Our target is a DUF1573 domain-containing protein from Bacteroidota.

Here is its sequence: MKRVVYAVFAAFLISCSPSENSGVDTDLINNPNSADDSGEQIGMPTIVFDEESYDFGEISQGEKVEHRFSFTNTGDADLIISSATGSCGCTVPSYPKEPVKPGGKSEITVVFASNGKKGAQHKRITIVANTNPNKTVIAIMGNVLVPEEES

And here is the minibinder we start from: SNEFKIYVLEAESLHENMMDIKNKGGDPKEFLKLFKELMTVFKDMRAKFKEPEYVRMIEAMYSKMMYDLFFNQ

Predicted structure:
């Protein structure tokens, strides 16, 4: 006689933050890209990828996949990437160390090592840069096939 | 592309691979490694997606995956 009865209710009873009406101001805030205290012109870089995910299809276990994620700095200040990190050690990104000029193009190169992996793979890469927001996420995905080996 | 979807797909692929190890009697060290990765994905999702609808989806997915991995048979 087994009694595996559980009603798991994580009732999230607290959640809604009500919106509040604050005062409205319309003066100097209408100039979003202006700056005036720390220099003549304060710009903001923007990183825009041609594609934010890449499907490498099917590979055999032990193969490596190399893919280059092309991006453009569509902002008006130099883009500086401070890090690129894969969600596991099997996914190794590299990024340009030099600033990327406004309108400039560059790439994040990602290598996925399939040793010891099998089945569906979805791995994210987090890029930290002087952008707003500071973190941008791209991904690789695919399927790792294991040769049939049996007894 | 939907950033939340990237995290969901990562969690789902880890869960699927862990279920395969469980069902086929695979390497327990690999199972533990994948479990740690899965917990990191949930930690990152919880930190990034704060809207109530995302929170509900994240916690529902977590509960189902934990049940599948540890309590379903």
């Amino acid at each position: 006689m087994k009694r595996v009865v559980y009603a798991v209710f994580a009732a999230f009873l607290i959640s809604c933050s009500p919106s509040e009406n604050s005062g409205v101001d319309t003066d100097l805030i209408n100039n979003p890209n202006s700056a005036d205290d720390s220099g003549e012109q304060i710009g903001m870089p923007t990183i825009v990828f041609d594609e934010e995910s890449y499907d490498f299809g099917e590979i055999s276990q032990g193969e490596k996949v190399e893919h280059r994620f092309s991006f453009t700095n569509t902002g008006d200040a130099d883009l500086i990437i401070s890090s690129a990190t894969g969600s596991c050690g099997c996914t190794v990104p590299s990024y340009p160390k030099e600033p990327v000029k406004p309108g400039g193009k560059s790439e994040i190169t990602v290598v996925f090592a399939s040793n010891g992996k099998k089945g569906a793979q979805h791995k994210r890469i987090t890029i930290v840069a002087n952008t707003n927001p500071n973190k941008t996420v791209i991904a690789i995905m695919g399927n790792v096939l294991v040769p049939e080996e049996e007894s | 592309s939907n950033e939340f979807k990237i995290y969901v797909l990562e969690a789902e692929s880890l869960h699927e691979n862990m279920m395969d190890i469980k069902n086929k009697g695979g390497d327990p060290k690999e199972f533990l490694k994948l479990f740690k990765e899965l917990m990191t994905v949930f930690k990152d999702m919880r930190a990034k997606f704060k809207e109530p609808e995302y929170v509900r989806m994240i916690e529902a997915m977590y509960s189902k995956m934990m049940y599948d991995l540890f309590f379903n048979q």

Every structure and every verdict on binding that I describe comes from prediction, and none has been measured.

We begin with R46→F, in the binder's second helix, where the arginine has no lasting contact with the target. My guess from the prediction is that R46→F leaves binding about unchanged. The phenylalanine finds no partner on the target either, which probably explains why it matters so little. The starting design remains the current lead.

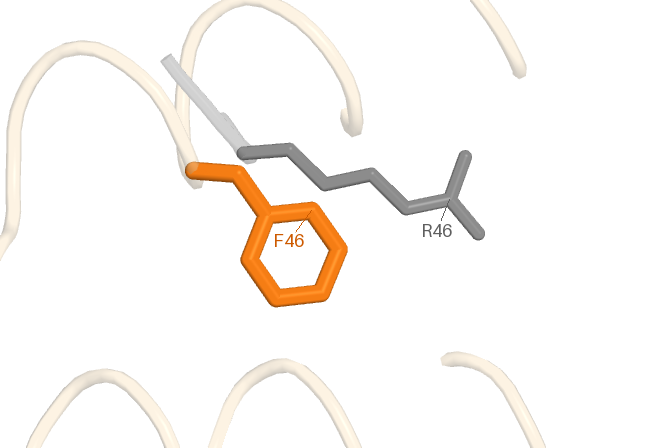
Here is R46→F, with the old side chain gray and the new one orange; target residues appear blue in close-ups, but none is near enough to draw here. Each close-up shows one of several predicted models, with close polar atoms joined by dashes; the text counts only contacts that most of the models share.

The next step is F35→Y, which adds a hydroxyl to a second-helix ring that does not engage the target. The F35→Y variant shows sharply reduced predicted binding, and no convincing bound arrangement emerges. Target contacts don't explain this, though the hydroxyl might disturb the binder's own packing. We keep F35.

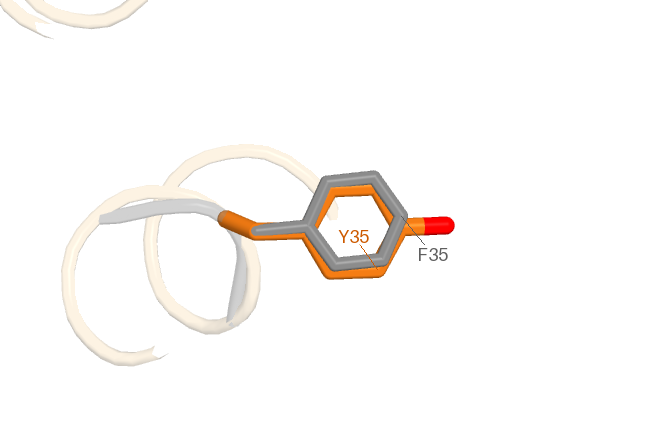
This is F35→Y laid onto the earlier design's pose, with no target residue close enough to draw.

Now take V41→T, also in the second helix, where the valine just grazes the target's R124. With V41→T applied, binding is predicted to be enhanced. The threonine also only brushes R124, but it trades a methyl for a hydroxyl, which plausibly makes it a better neighbour for a charged side chain. This becomes the current lead.

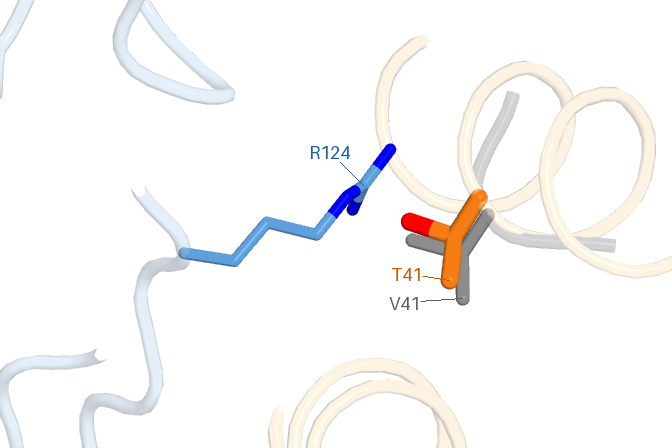
Here we see V41→T beside the target's R124.

Further along that helix comes K48→M. The lysine lightly touches the target's K135. When K48→M is introduced, the modelled complex is tighter. The methionine skims both K135 and V137 of the target, so the likely benefit is one less positive charge beside a lysine and some greasy surface beside a valine. We carry V41→T + K48→M forward.

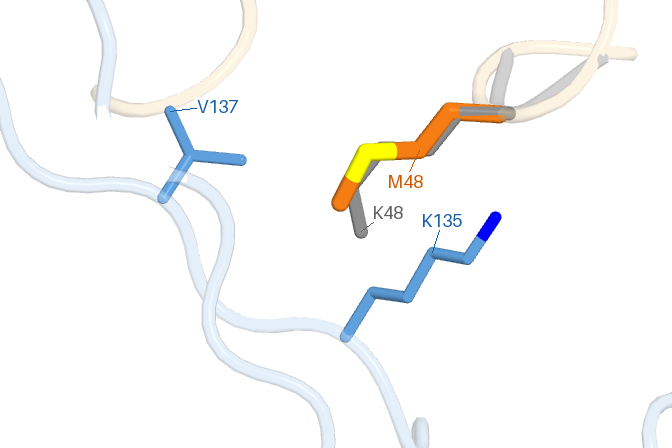
This is K48→M with the target's K135 and V137, the old binder laid onto the new pose.

We move to the first helix for Y7→L. The tyrosine rests against the target's R124 and V137. Judged against the current lead, the Y7→L variant's predicted hold is far looser. The leucine keeps R124 but loses V137, and the binder shifts, with its Y62 now meeting the target's L13. I infer that leucine lacks the reach and flat face to cover both strand residues. The swap is dropped.

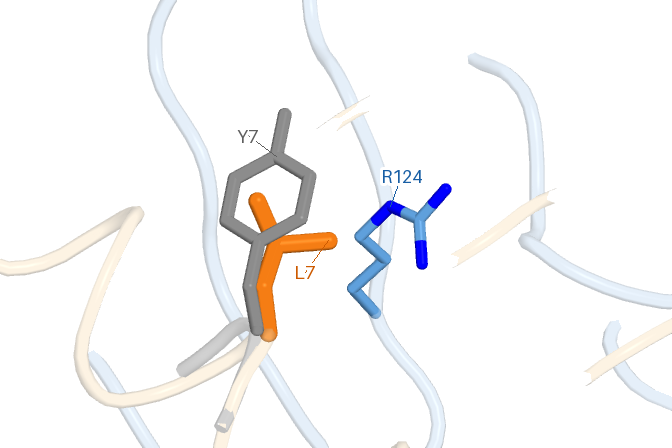
Here is Y7→L with the target's R124, the old binder overlaid on the new pose.

In the third helix, Y62→Q replaces a tyrosine that has no stable target contact in the current lead. Going by the prediction, my guess is that Y62→Q leaves binding much as it is. The binder shifts, but the glutamine picks up no contact, so this ring seems dispensable. The current lead stands.

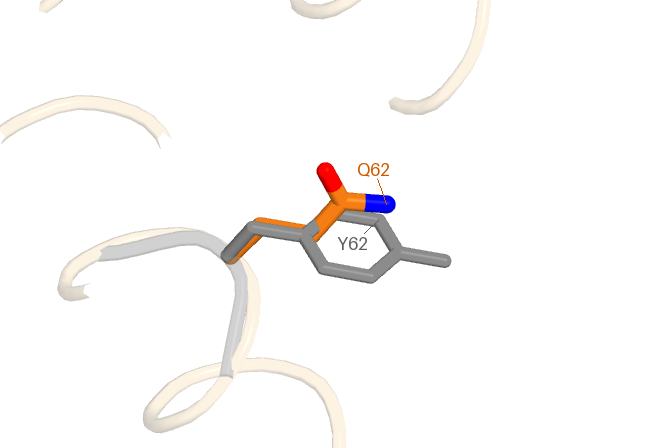
This view of Y62→Q places the old binder on the new pose, with no target residue in range.

Back in the first helix, we have I6→M. The isoleucine lies against the target's V137, I138 and A139, a hydrophobic stretch of strand. The I6→M variant shows reduced computed binding. The binder docks differently, with the methionine against the target's H122 and M141 instead. Perhaps the compact, branched isoleucine fits the original patch better than a long, flexible chain does. I6 stays.

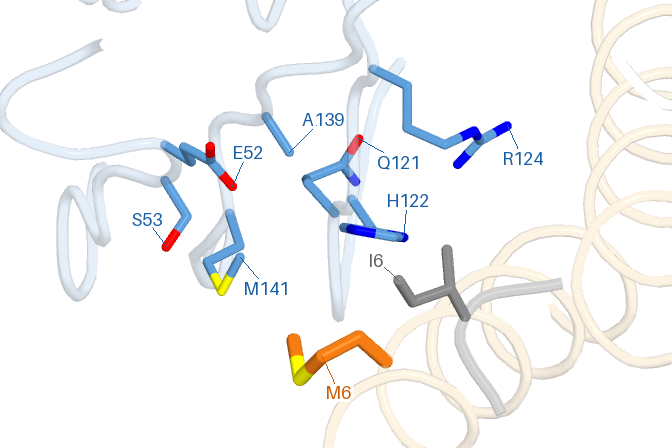
Here I6→M appears among target residues including H122, R124, A139 and M141.

Next is F70→L, in the third helix, where the phenylalanine has no regular partner on the target. With F70→L applied, binding is expected to be roughly maintained. The leucine has no partner either. The pose shifts and the binder's E30 gains a salt bridge to the target's K117, apparently with no net benefit, so the swap is not kept.

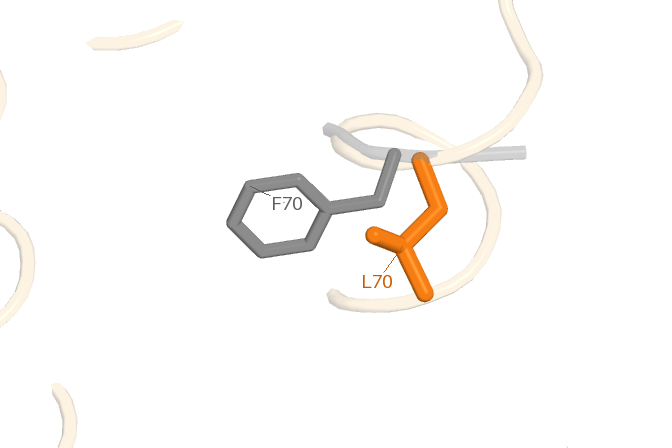
This is F70→L, the old binder set onto the new pose, with no target residue near enough to show.

Now consider E10→G, in the first helix. The glutamate hydrogen-bonds to the target's S87, lies against its H122 and R124, and forms a salt bridge with that arginine. When E10→G is introduced, the predicted complex is far weaker, and the binder has no reliable placement. Glycine has no side chain to make those contacts and tends to loosen helices, so both effects may contribute. We keep E10.

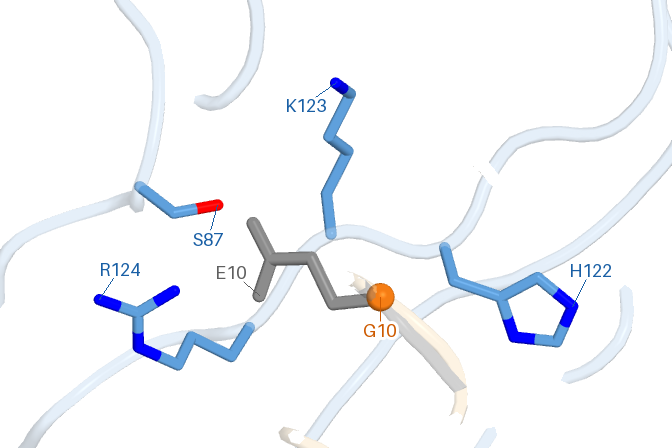
Here E10→G is laid onto the earlier pose, with the target's S87, H122, K123 and R124.

The swap E37→K reverses a charge in the second helix, where the glutamate forms salt bridges with the target's K117 and K123. Compared with the current lead, the E37→K variant's modelled grip is much looser. No trustworthy docking emerges, probably because a lysine facing lysines turns attraction into repulsion. E37 stays.

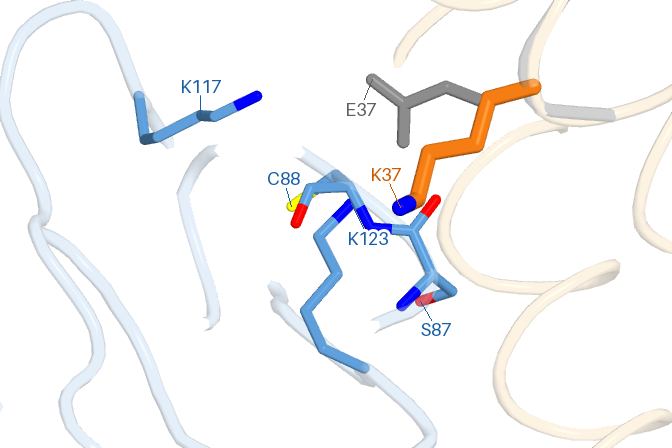
This is E37→K on the earlier pose, with the target's S87, C88, K117 and K123.

Our next step, S13→L, changes a first-helix serine that nestles against the target's A120 and H122. My reading of the prediction is that S13→L greatly weakens binding. The leucine touches both of those and the target's Q121, and the pose shifts, bringing the binder's E10 against the target's K123 and its T41 against the target's R124. Despite the added contacts, the bulk likely pushes the helix out of a better fit. We keep the serine.

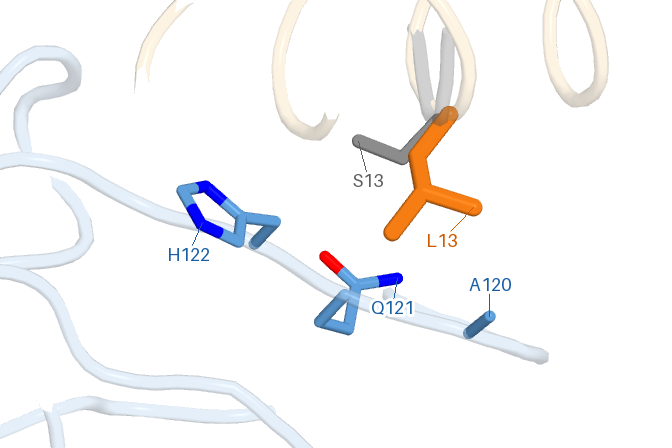
Here is S13→L with the target's A120, Q121 and H122, the old binder laid onto the new pose.

One turn along is N17→A. The asparagine hydrogen-bonds to the backbone of the target's A120. The N17→A variant shows reduced binding in the prediction. The alanine makes no lasting contact, the binder shifts, and its S13 comes away from A120. That suggests the hydrogen bond helps seat this part of the helix. The current lead is unchanged.

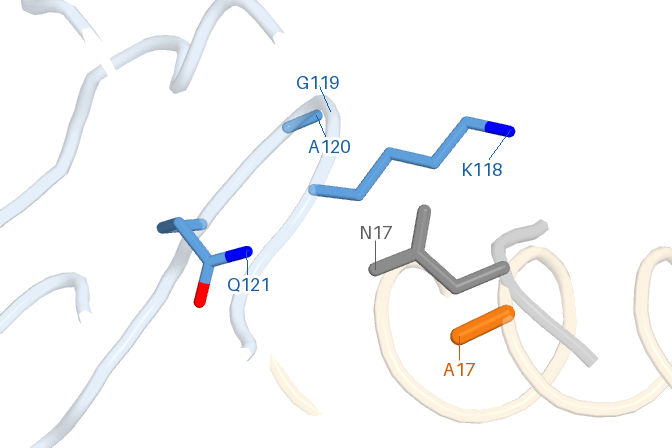
We see N17→A alongside the target's K118, G119, A120 and Q121.

At the same position, N17→D puts a carboxylate in place of the amide that bonds to the target's A120. With N17→D applied, binding is predicted to be greatly reduced. The aspartate finds no partner, and as the pose shifts, the binder's E10, S13 and E37 lose the target's H122, A120 and K123, respectively. Aspartate has asparagine's shape, but its side chain cannot donate a hydrogen bond, and its charge may be unwelcome near the backbone. N17 stays.

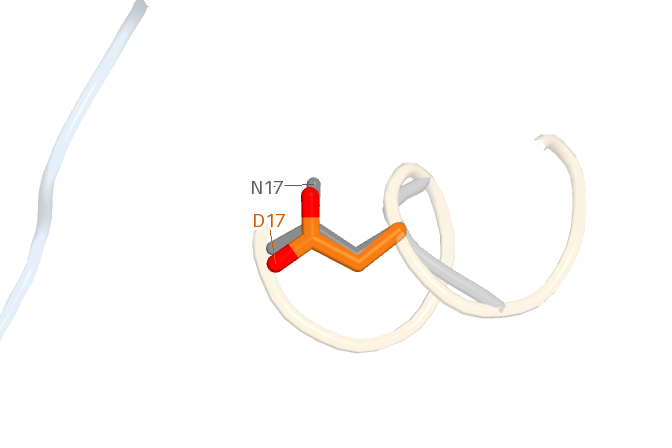
This is N17→D, the old binder overlaid on the new pose, with no target residue close enough to draw.

We return to the first-helix tyrosine with Y7→F, taking the hydroxyl off the ring that rests on the target's R124 and V137. When Y7→F is introduced, the computed complex is tighter. The phenylalanine touches the same residues, so contacts alone don't explain the gain. Remembering the leucine, I suspect that the ring does the work and the hydroxyl is costly to bury. The current lead now carries Y7→F + V41→T + K48→M.

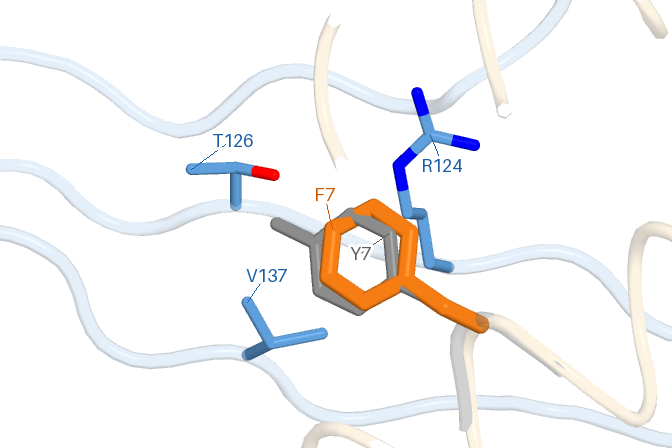
Here is Y7→F with the target's R124, T126 and V137.

Next door, I6→K replaces the isoleucine lying on the target's V137, I138 and A139. Judged against the current lead, the I6→K variant's predicted hold is far looser, with no dependable bound pose. Lysine is long and flexible like methionine, and it also brings a charge to a hydrophobic patch, which may be why it fares even worse. We keep I6.

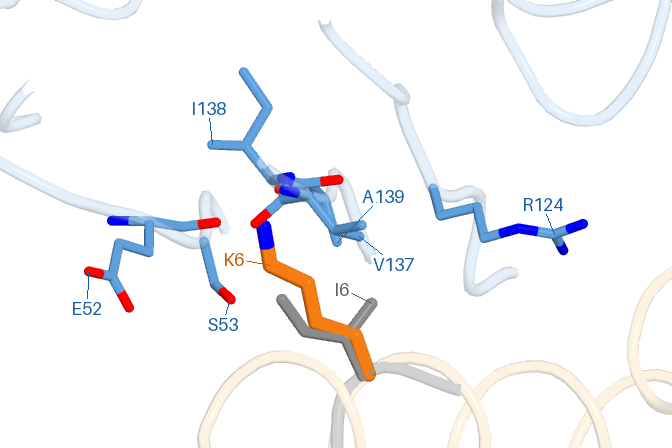
This is I6→K on the earlier pose, with target residues including V137, I138 and A139.

Then comes N17→S, a shorter polar side chain in place of the asparagine that bonds to the target's A120 backbone. My guess, on the computed evidence, is that N17→S weakens binding. The serine only grazes the target's K118, and the binder's S13 again loses A120. Serine can donate a hydrogen bond but is probably too short to make this one, so the asparagine remains.

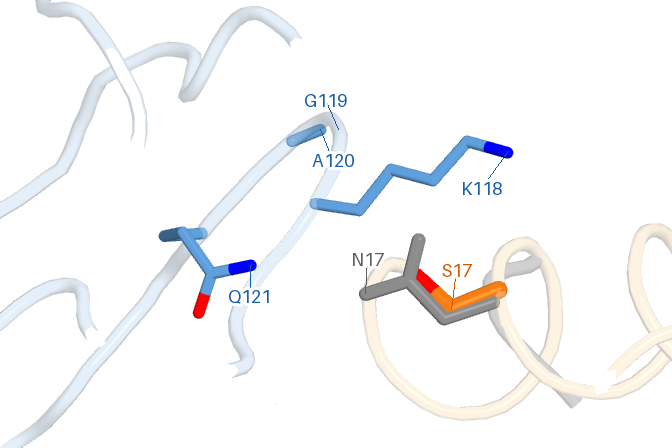
Here N17→S is shown with the target's K118, G119, A120 and Q121.

With F7→Q, a polar amide replaces the first-helix ring that spans the target's R124 and V137. The F7→Q variant shows greatly reduced predicted binding, and the binder cannot be placed with any certainty. Like the leucine result, this suggests that the site needs a broad aromatic face. F7 stays.

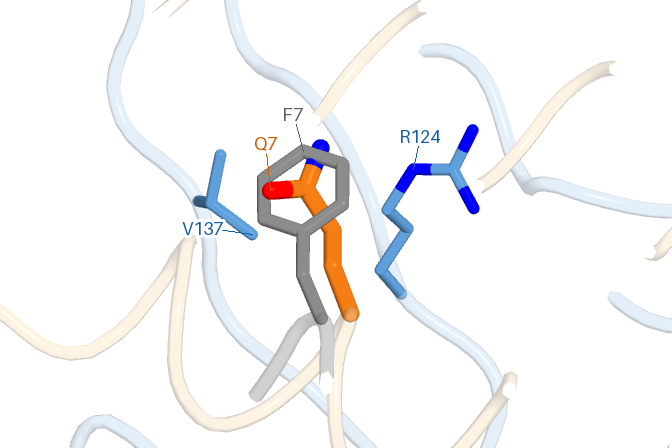
This is F7→Q laid onto the earlier pose, beside the target's R124 and V137.

At the start of the first helix, N2→Q lengthens an asparagine that hydrogen-bonds to the target's E52, in a loop. With N2→Q applied, binding is expected to be about the same. The glutamine merely brushes E52, so that hydrogen bond probably contributes little. The current lead keeps N2.

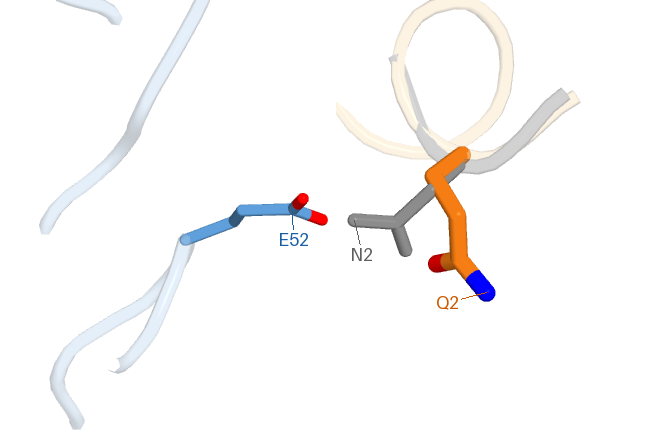
Here we see N2→Q next to the target's E52.

So the best design overall is Y7→F + V41→T + K48→M, which has a confidently modelled interface and is predicted to bind far better than the start.

Its sequence is: SNEFKIFVLEAESLHENMMDIKNKGGDPKEFLKLFKELMTTFKDMRAMFKEPEYVRMIEAMYSKMMYDLFFNQ

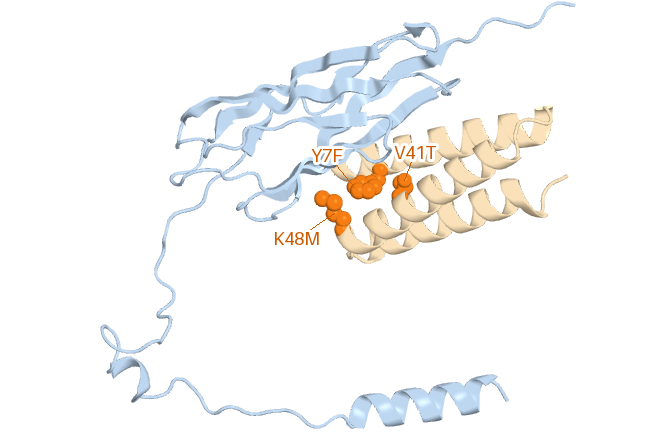
This is the whole final complex, with the target pale blue, the binder pale orange, and the side chains that differ from the start as orange spheres.

What, then, does this target want? The predictions favor a first helix lying closely along its strands, with a branched hydrophobic residue at binder position 6, against the target's V137 to A139, and an aromatic ring at 7, preferably phenylalanine, across R124 and V137. They favor glutamate at 10 for the target's S87, H122 and R124, a small residue at 13, and asparagine at 17 to reach the target's A120 backbone.

On the second helix, they favor side chains that suit the target's positive charges. In the final model, the binder's E37 pairs with the target's K117 and K123, while its D44, which no step tests, pairs with R124. The binder's T41 hydrogen-bonds to that same arginine, and its uncharged M48 rests on the target's V137.

Binder positions 2, 46, 62 and 70 each tolerate the one swap tried. The predictions steer us away from lysine at 6, 37 or 48, methionine at 6, bulk at 13, and giving up the ring at 7, the glutamate at 10 or the asparagine at 17. They also favor phenylalanine over tyrosine at 35, so a residue can matter even without a lasting contact to the target.